This post follows a nanobody, a small single-domain antibody fragment, as it is changed a little at a time against a bacterial DUF302 domain-containing protein. Structures and verdicts alike are computed: a model, not an experiment, judges whether a mutation helps binding, harms it or leaves it alone. Residues are numbered sequentially along each chain shown.

Target, possibly one domain of a longer protein: MRKQVSGKYDEVLAKIPELLKGEGFGVLTRIDVTATVKEKLGVDFRRYQILGACNPKLAHQALTYEVGLGVMLPCNVAVWEDDAGKVIVSAVDPLQTIASQDPNLEPIARQVREKLSRVLAQL

Starting nanobody: QVQLQESGGGLVQAGGSLRLSCAASGSTSNIIPMGWYRQAPGKQRELVAVIIFENIYDADSVKGRFTISRDNAKNTVYLQMDSLRPEDTAVYYCNAPKPRIIKEEYWGQGTQVTVSS

Modelled complex:
Amino acid sequence: MRKQVSGKYDEVLAKIPELLKGEGFGVLTRIDVTATVKEKLGVDFRRYQILGACNPKLAHQALTYEVGLGVMLPCNVAVWEDDAGKVIVSAVDPLQTIASQDPNLEPIARQVREKLSRVLAQL
Amino acid sequence: QVQLQESGGGLVQAGGSLRLSCAASGSTSNIIPMGWYRQAPGKQRELVAVIIFENIYDADSVKGRFTISRDNAKNTVYLQMDSLRPEDTAVYYCNAPKPRIIKEEYWGQGTQVTVSS
């Protein structure tokens, strides 16, 4: 799920954790791709961050049913600047990850997708 | 081993209602999700509704008309079917997956629902 967002990169990036909190998600991980690429490869890269968002109740229910789902968690939200200087936000679609091979996860995956879609709509 | 027994199917006129029941018996302690599937003649079996904990999914074709619910004390899942249409005519199957094996499942024998115009 992808959206071009109005505003500056730093303002958008600062807004996302608060919007996620409103839907019951905490940001558990943060990857600064720009800094990592510079450090490891010595090259410049567009501004790019990955936020690992977790709704603890829904994650606990999913892992109680299928412990191996940890390979697809937490829910990633990526934020970057494109070549035109536009800010892009992309959130994982859990119907394509968590529920892709198990329809019994559809109820949980749909709740997560709906919550993340509401976050994107407010950006 | 788990056995699933459906009941409540039958003949009903369009616009009518039916309530399906699926009672689970046997070694039910590890049954977390339960669901309803249906198969119309000449078509593939399709998902109708799933319940896992308090979370519910209904297929788009039945959203707003069918309601899945569960009584954990009785190990029974229900499908309340309202505003029935002729295209809802199918054999309805109760389903419960094995918790550790995604592709292995328990199925009921099925109950026929026939909706006349």

The nanobody sits mainly against two helical stretches of the target, one running from Lys57 to Val67 and the other from Pro103 to Gln111. Its second binding loop, CDR2, does most of the work. There Phe53 lies against the target's Gln61 and Thr64, while Ile52 reaches the target's Tyr65, Pro107 and Ile108. Glu54 forms a salt bridge with the target's Lys57, and Asn55 hydrogen-bonds to the target's Gln61 and Gln111. At the loop's far end, Tyr57 covers the target's Glu106, Pro107 and Arg110. CDR1 adds Ile32 and Pro33, and CDR3 adds a small contact through Pro97. Each step below changes the running best, which at first is this starting design.

## Step 1: Phe53, Tyr57 and Pro97

In this model, leucine in place of Phe53, alanine in place of Tyr57 and glycine in place of Pro97 together appear to leave the binder much worse at binding the target. In the running best, Phe53 rests on the target's Gln61 and Thr64, Tyr57 on Glu106, Pro107 and Arg110, and Pro97 on Asn104. The altered chain has no reliably placed contacts at these positions. All three replacements are smaller, so lost contact surface is a likely reason, but the trio can't be separated. The starting design stays the running best.

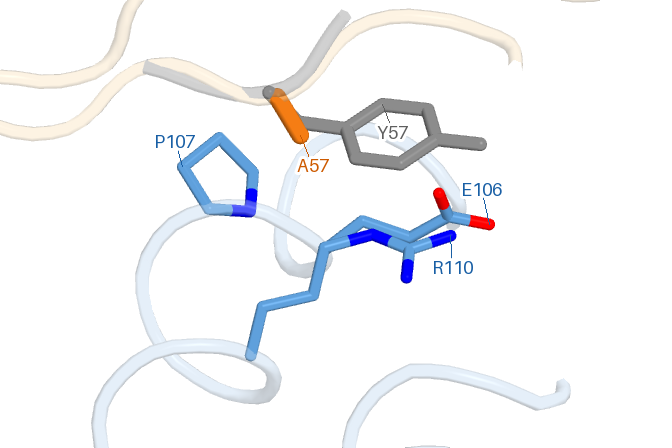
Alanine in place of Tyr57, with the old side chain gray, the new one orange, and the target's Glu106, Pro107 and Arg110 blue. Throughout, dashed lines are the polar contacts of just the one model drawn; the text counts only contacts that most of the models share.

## Step 2: Pro33

Put tyrosine in place of Pro33 in CDR1, and the predicted verdict for binding is a large impairment. Proline is compact, and here it touches the target's Tyr65 and Asn104. Tyrosine is much bulkier, and the model can't place it with confidence. Since this is the only mutation, the loss belongs to it; a plausible inference is that there is too little room for a large ring. Pro33 stays.

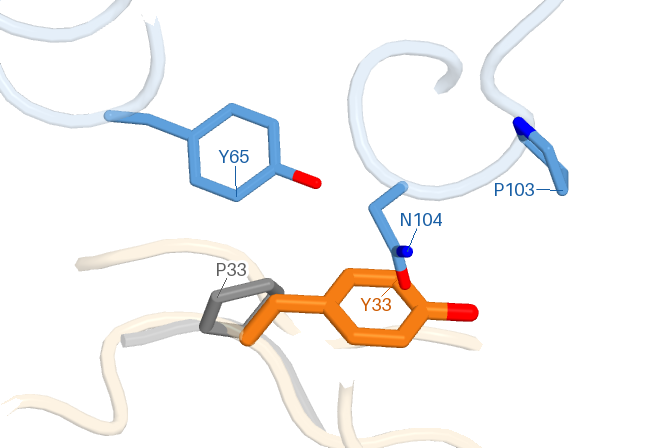
Tyrosine in place of Pro33, laid onto the earlier design's pose beside the target's Tyr65, Pro103 and Asn104.

## Step 3: Ile52 and Tyr57

If tryptophan in place of Ile52 and isoleucine in place of Tyr57 are introduced into the binder, binding to the target is predicted to weaken greatly. Ile52 sits in the middle of CDR2, against the target's Tyr65, Pro107 and Ile108. Tyr57 lies further along, over Glu106, Pro107 and Arg110. Neither new side chain gets a dependable position. One swap adds a lot of bulk and the other removes an aromatic ring, so either might be responsible. Both are dropped.

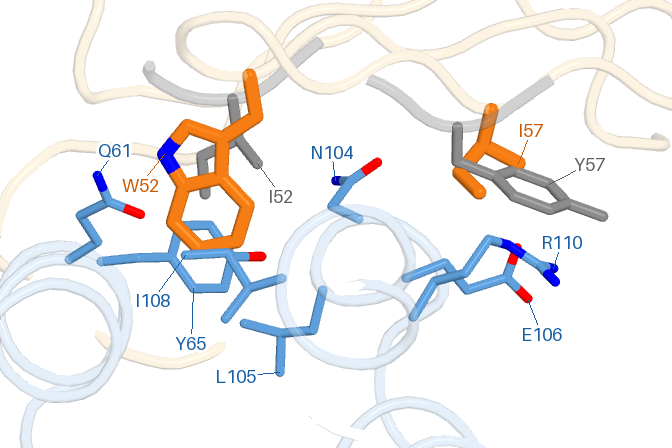
Tryptophan in place of Ile52 and isoleucine in place of Tyr57, near the target's Tyr65, Glu106, Ile108 and Arg110.

## Step 4: Glu54 and Ile102

In this model, glycine in place of Glu54 and threonine in place of Ile102 appear to leave the binder no better or worse at binding the target. That is surprising, because Glu54 gives up both its salt bridge with the target's Lys57 and its hydrogen bond to Gln61. Neighboring Asn55 also loses its contact with the target's Ile108. Ile102, in CDR3, has no steady contact before or after. Perhaps the salt bridge contributes little overall, as charged groups must shed water to pair, though a hidden gain from the other mutation can't be excluded. Neither change is carried forward.

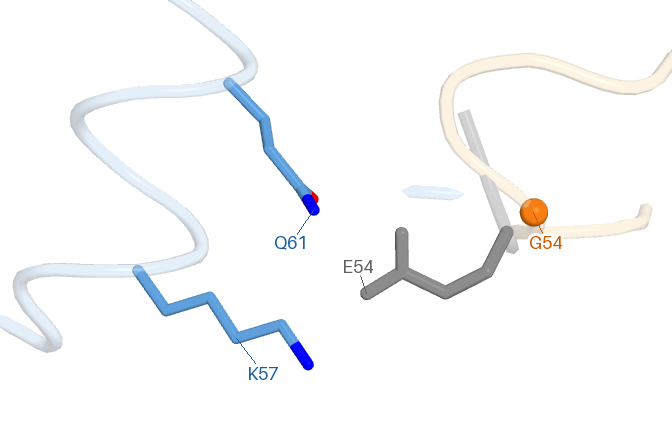
Glycine in place of Glu54, facing the target's Lys57 and Gln61.

## Step 5: Ile56

Put threonine in place of Ile56, and the predicted verdict for binding is improvement. This CDR2 residue only grazes the target's Pro107, and threonine does the same. The contacts therefore don't explain the gain. Threonine is smaller and more polar than isoleucine, which may suit a position that buries so little against the target, but that is only an inference. Thr56 joins the running best.

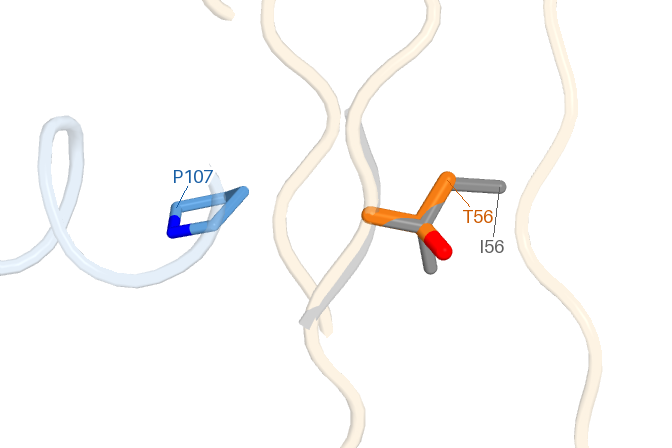
Threonine in place of Ile56, beside the target's Pro107.

## Step 6: Pro33 and Tyr57

If alanine in place of Pro33 and aspartate in place of Tyr57 are introduced into the binder, binding to the target is predicted to weaken greatly. Before the change, Pro33 meets the target's Tyr65 and Asn104, and Tyr57 spreads over Glu106, Pro107 and Arg110. Afterward, neither position has a trustworthy contact. Aspartate brings a negative charge to a spot that holds both the target's acidic Glu106 and its basic Arg110, so the chemistry could cut either way. The running best keeps Pro33 and Tyr57, along with Thr56.

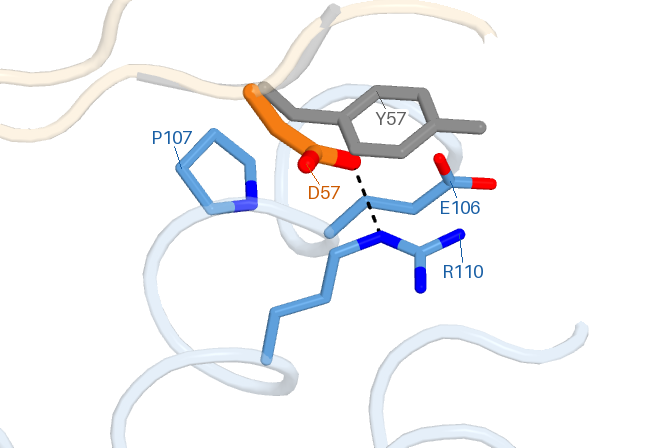
Aspartate in place of Tyr57, near the target's Glu106, Pro107 and Arg110.

## Step 7: Phe53 and Asn55

In this model, tyrosine in place of Phe53 and arginine in place of Asn55 appear to leave the binder much worse at binding the target. Phe53 presses on the target's Gln61 and Thr64. Asn55, small and polar, hydrogen-bonds to Gln61 and Gln111 while also touching Pro107 and Ile108. The new pair finds no settled arrangement. Arginine is far longer than asparagine and carries a charge, so it may not fit the same space, but tyrosine's share is unknown. Both originals remain.

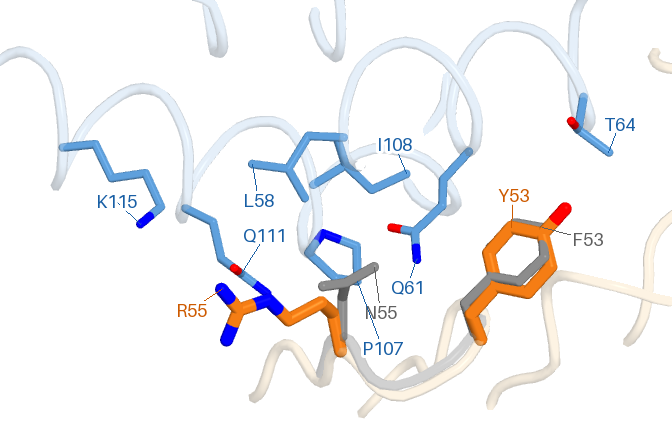
Tyrosine in place of Phe53 and arginine in place of Asn55, laid onto the earlier pose among the target's Gln61, Thr64, Pro107, Ile108 and Gln111.

## Step 8: Pro33, Tyr57 and Pro97

Put alanine in place of Pro33, aspartate in place of Tyr57 and asparagine in place of Pro97, and the predicted verdict for binding is improvement. The first two mutations are those of step 6, so asparagine at 97 separates the two outcomes. Yet Asn97 itself only brushes the target's Tyr65 and Asn104. Other contacts do change: Asp57 forms a salt bridge with the target's Arg110 despite lying near acidic Glu106, and the nanobody's Arg100 makes a backbone-to-backbone hydrogen bond with Tyr65. Proline restricts a chain's flexibility, so its removal may let CDR3 settle better. All three mutations join Thr56 in the running best.

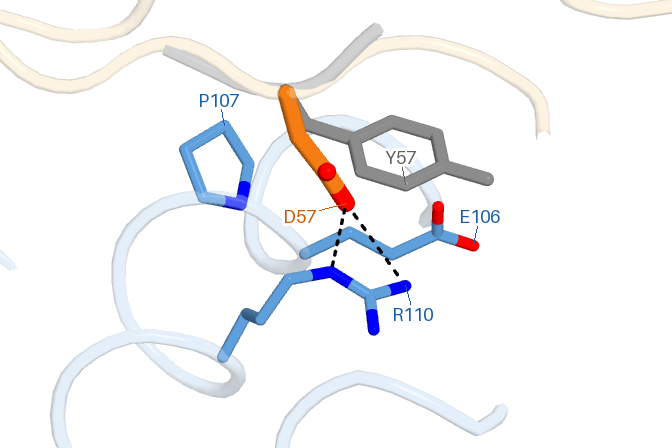
Aspartate in place of Tyr57 in the triple mutant, near the target's Glu106, Pro107 and Arg110.

## Step 9: Val50, Ile52 and Asp57

If tryptophan in place of Val50, valine in place of Ile52 and glutamate in place of Asp57 are introduced into the binder, binding to the target is predicted to weaken greatly. Val50 touches the target's Asn104 and Pro107, and Ile52 touches Tyr65, Pro107 and Ile108. Asp57 pairs with Arg110. None of the replacements is confidently placed. Glutamate keeps the negative charge, so charge alone evidently doesn't rescue the trio; the large tryptophan is one suspect among three. The running best is unchanged.

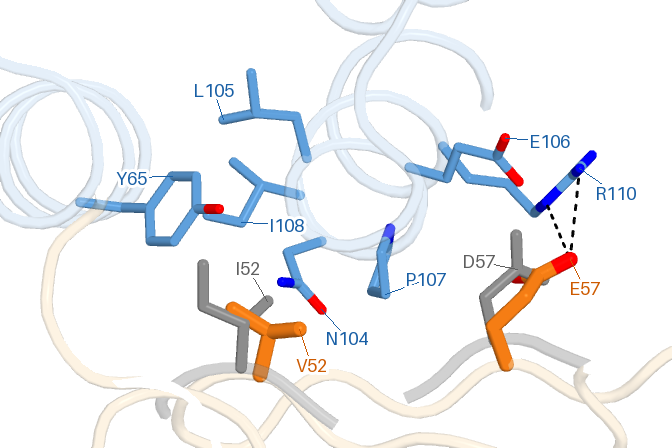
Valine in place of Ile52 and glutamate in place of Asp57, near the target's Tyr65, Glu106, Pro107, Ile108 and Arg110.

## Step 10: Phe53 and Asn55

In this model, tryptophan in place of Phe53 and leucine in place of Asn55 appear to leave the binder much worse at binding the target. Phe53 contacts the target's Gln61 and Thr64, and Asn55 hydrogen-bonds to Gln61 and Gln111. No new contacts can be assigned with confidence. Leucine's side chain can't hydrogen-bond, which may leave those two glutamines unsatisfied, though the larger tryptophan could also be at fault. Phe53 and Asn55 stay.

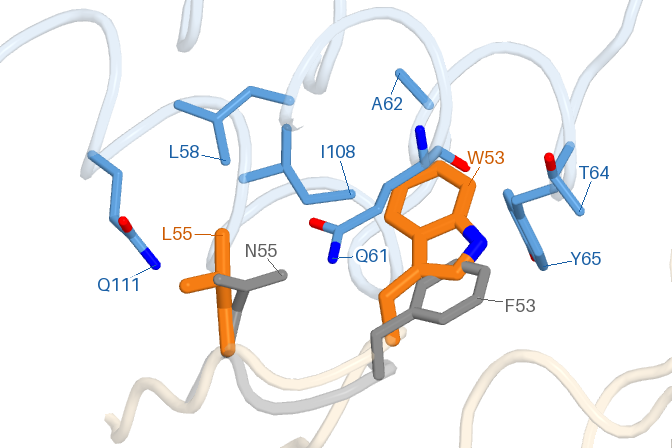
Tryptophan in place of Phe53 and leucine in place of Asn55, laid onto the earlier pose near the target's Gln61, Thr64, Ile108 and Gln111.

## Step 11: Asp57, Asn95 and Asn97

Put asparagine in place of Asp57, histidine in place of Asn95 and valine in place of Asn97, and the predicted verdict for binding is a large impairment. Asn95 and Asn97, both in CDR3, have only light contacts, with the target's Asn104 in common. Asp57 has the more substantial role, including its salt bridge with Arg110. Asparagine is similar in size but uncharged, so losing that pairing is a reasonable suspect, not a proven one. All three mutations are set aside.

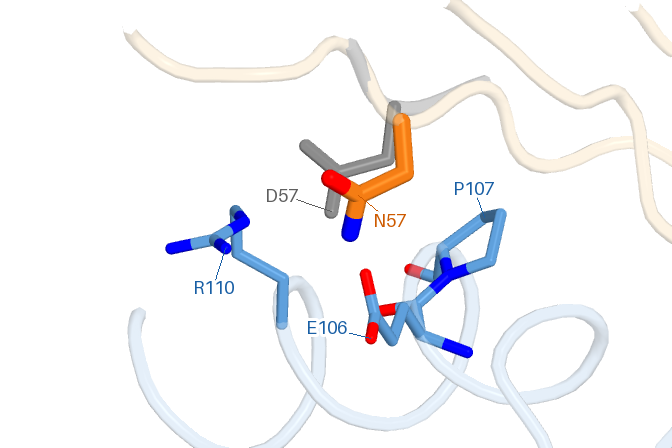
Asparagine in place of Asp57, laid onto the earlier pose beside the target's Glu106, Pro107 and Arg110.

## Step 12: Thr56, Asp57 and Asn97

If isoleucine in place of Thr56, tyrosine in place of Asp57 and glycine in place of Asn97 are introduced into the binder, binding to the target is predicted to weaken greatly. Here the contacts look deceptively healthy. Tyr57 covers the target's Glu106, Pro107 and Arg110 and hydrogen-bonds to Arg110, while the nanobody's Tyr37 gains contacts with Pro103 and Asn104. Against that, Ile32 leaves Thr64, and Arg100 loses its backbone hydrogen bond with Tyr65. Those losses may matter, but the contact list doesn't settle it. The running best keeps Thr56, Asp57 and Asn97.

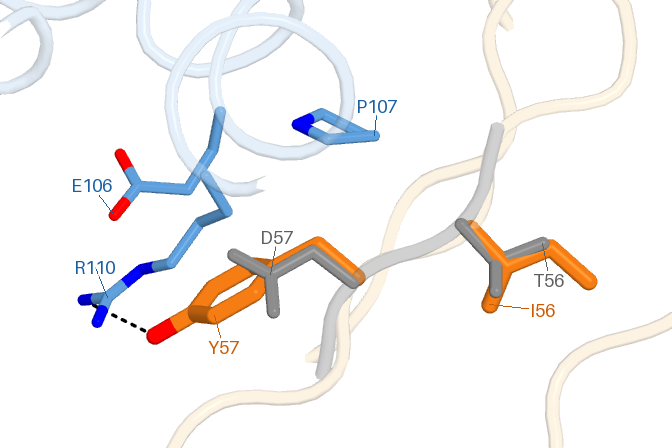
Isoleucine in place of Thr56 and tyrosine in place of Asp57, near the target's Glu106, Pro107 and Arg110.

## Step 13: Asp57

In this model, tyrosine in place of Asp57 appears to leave the binder much worse at binding the target. This time the mutation stands alone, so the loss is its own. Aspartate's salt bridge with the target's Arg110 goes, and the model offers no firm contacts in exchange. Tyrosine has no negative charge to pair with that arginine, a likely part of the reason. The starting design carries tyrosine here, so the preference appears to depend on the rest of the nanobody. Asp57 stays.

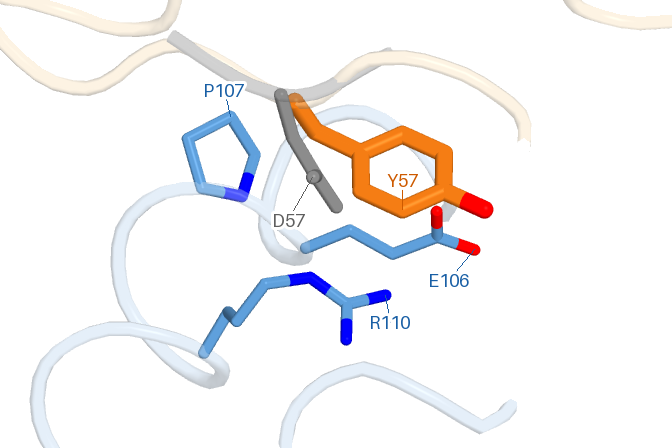
Tyrosine in place of Asp57, laid onto the earlier pose near the target's Glu106, Pro107 and Arg110.

## Step 14: Asp58 and Ile102

Put tyrosine in place of Asp58 and leucine in place of Ile102, and the predicted verdict for binding is improvement. Neither position has a steady contact with the target, before or after. The contacts offer no explanation, and the two mutations can't be told apart. Any benefit may be indirect, perhaps through the nanobody's own loops. Tyr58 and Leu102 both enter the running best.

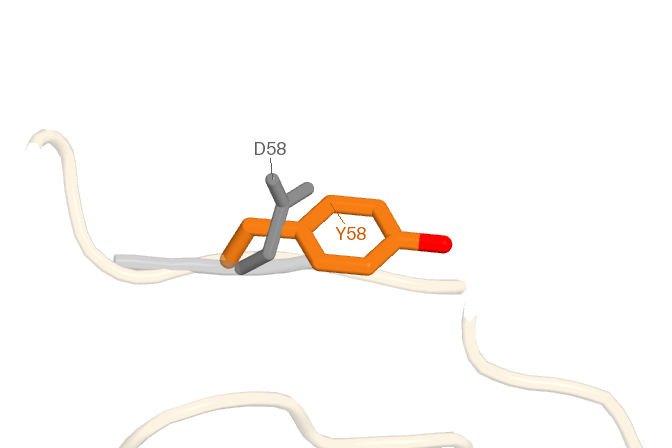
Tyrosine in place of Asp58, with no target residue close enough to be drawn.

## Step 15: Ala33 and Val50

If aspartate in place of Ala33 and isoleucine in place of Val50 are introduced into the binder, binding to the target is predicted to weaken greatly. Ala33 rests on the target's Asn104, and Val50 on Asn104 and Pro107. Neither newcomer is placed with confidence. Aspartate puts a charge where a small, uncharged side chain sat, which may be costly, but isoleucine's extra bulk could contribute. Ala33 and Val50 remain.

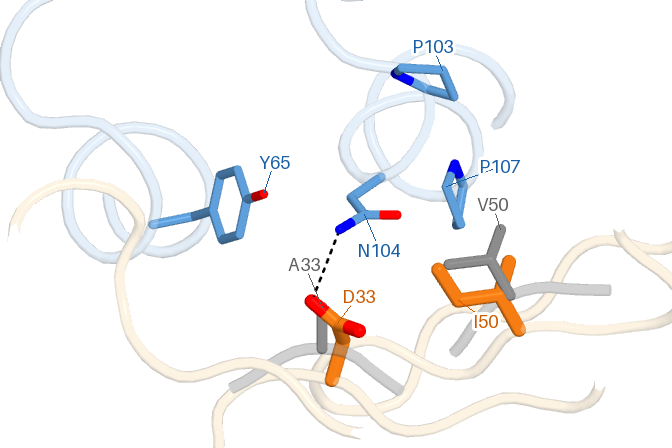
Aspartate in place of Ala33 and isoleucine in place of Val50, near the target's Tyr65, Pro103, Asn104 and Pro107.

## Step 16: Asn55

In this model, methionine in place of Asn55 appears to leave the binder much worse at binding the target. Methionine gains a contact with the target's Leu58 and still touches Pro107, Ile108 and Gln111. What it gives up are the hydrogen bonds to Gln61 and Gln111. As the only mutation, it suggests that greasy contact doesn't make up for lost polar pairing here. Asn55 stays.

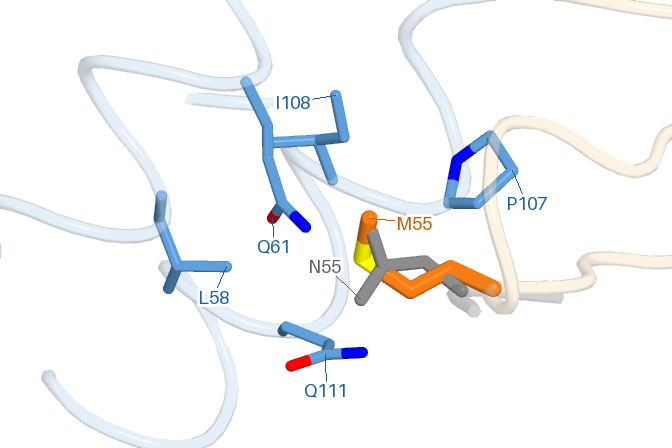
Methionine in place of Asn55, among the target's Leu58, Gln61, Pro107, Ile108 and Gln111.

## Step 17: Asp57

Put histidine in place of Asp57, and the predicted verdict for binding is a large impairment. Aspartate's salt bridge with the target's Arg110 has no dependable replacement. Histidine is neutral or positively charged, so it can't offer arginine the same attraction, which probably hurts. The running best keeps Asp57.

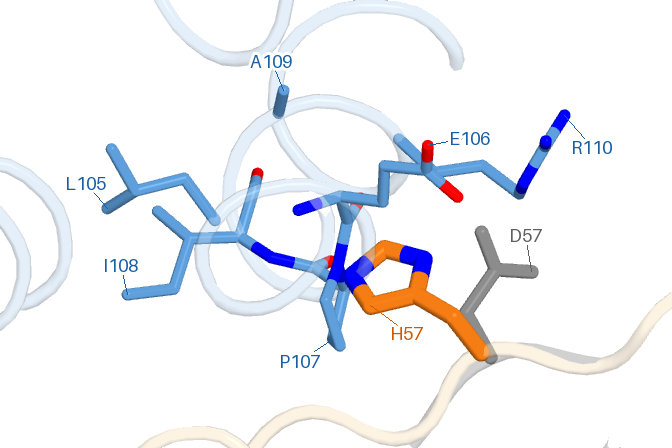
Histidine in place of Asp57, laid onto the earlier pose near the target's Glu106, Pro107 and Arg110.

## Step 18: Asn55

If aspartate in place of Asn55 is introduced into the binder, binding to the target is predicted to weaken greatly. Aspartate is nearly the same size as asparagine and keeps the hydrogen bond to the target's Gln111, but loses the one to Gln61 and the contact with Ile108. Next door, Glu54 loses its salt bridge with Lys57 and its bond to Gln61. Two adjacent negative charges repel, which may disturb the loop. Asn55 is retained.

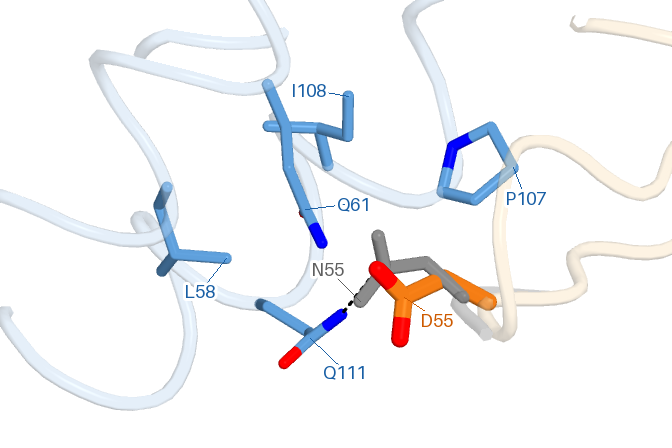
Aspartate in place of Asn55, near the target's Gln61, Pro107, Ile108 and Gln111.

## The overall best

The best design is the one reached at step 14. It differs from the start by Ala33, Thr56, Asp57, Tyr58, Asn97 and Leu102, and is predicted to bind far better, with moderate confidence in its modelled interface.

Final nanobody: QVQLQESGGGLVQAGGSLRLSCAASGSTSNIIAMGWYRQAPGKQRELVAVIIFENTDYADSVKGRFTISRDNAKNTVYLQMDSLRPEDTAVYYCNANKPRILKEEYWGQGTQVTVSS

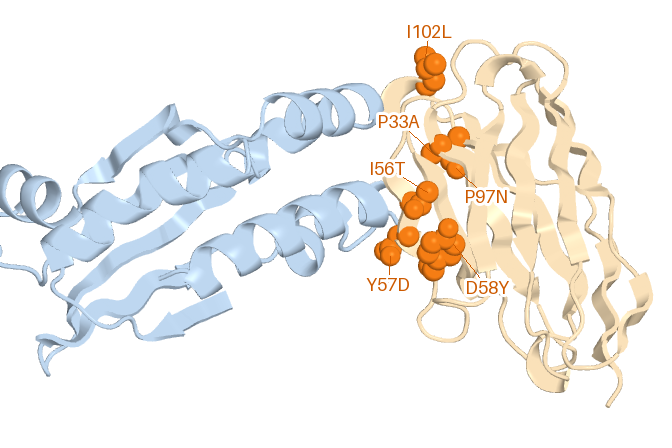
The whole final complex, target pale blue and nanobody pale orange, with the side chains that differ from the start shown as orange spheres.

## What this target wants from a binder

The predictions favor a CDR2 that matches the target's two helical stretches closely. Position 55 gives the clearest lesson: it wants a small, neutral, polar side chain that can bond to the target's Gln61 and Gln111. Methionine and aspartate each fail there alone, and arginine and leucine fail in company.

Position 57 favors aspartate facing the target's Arg110, at least once Ala33, Thr56 and Asn97 are present. Tyrosine and histidine each fail alone in that setting. Still, aspartate also appears in a losing pair at step 6, so its value depends on its surroundings.

At 50, 52 and 53, the safest choices are the original valine, isoleucine and phenylalanine, which meet the target's Asn104, Pro107, Tyr65, Ile108, Gln61 and Thr64. Every replacement tried there loses, but always alongside other mutations. Position 33 favors something compact: tyrosine fails alone, while alanine works in the winning trio. Glu54's salt bridge looks less essential than its contacts suggest, though that test included a second mutation.

Finally, the predictions warn against judging a mutation by its contacts alone. Thr56 helps with hardly any contact, and the Tyr58 and Leu102 pair helps with none, while well-packed Met55 does badly. What to avoid is bulk at position 33, greasy or charged side chains at 55, and the loss of aspartate's charge at 57 in the final setting.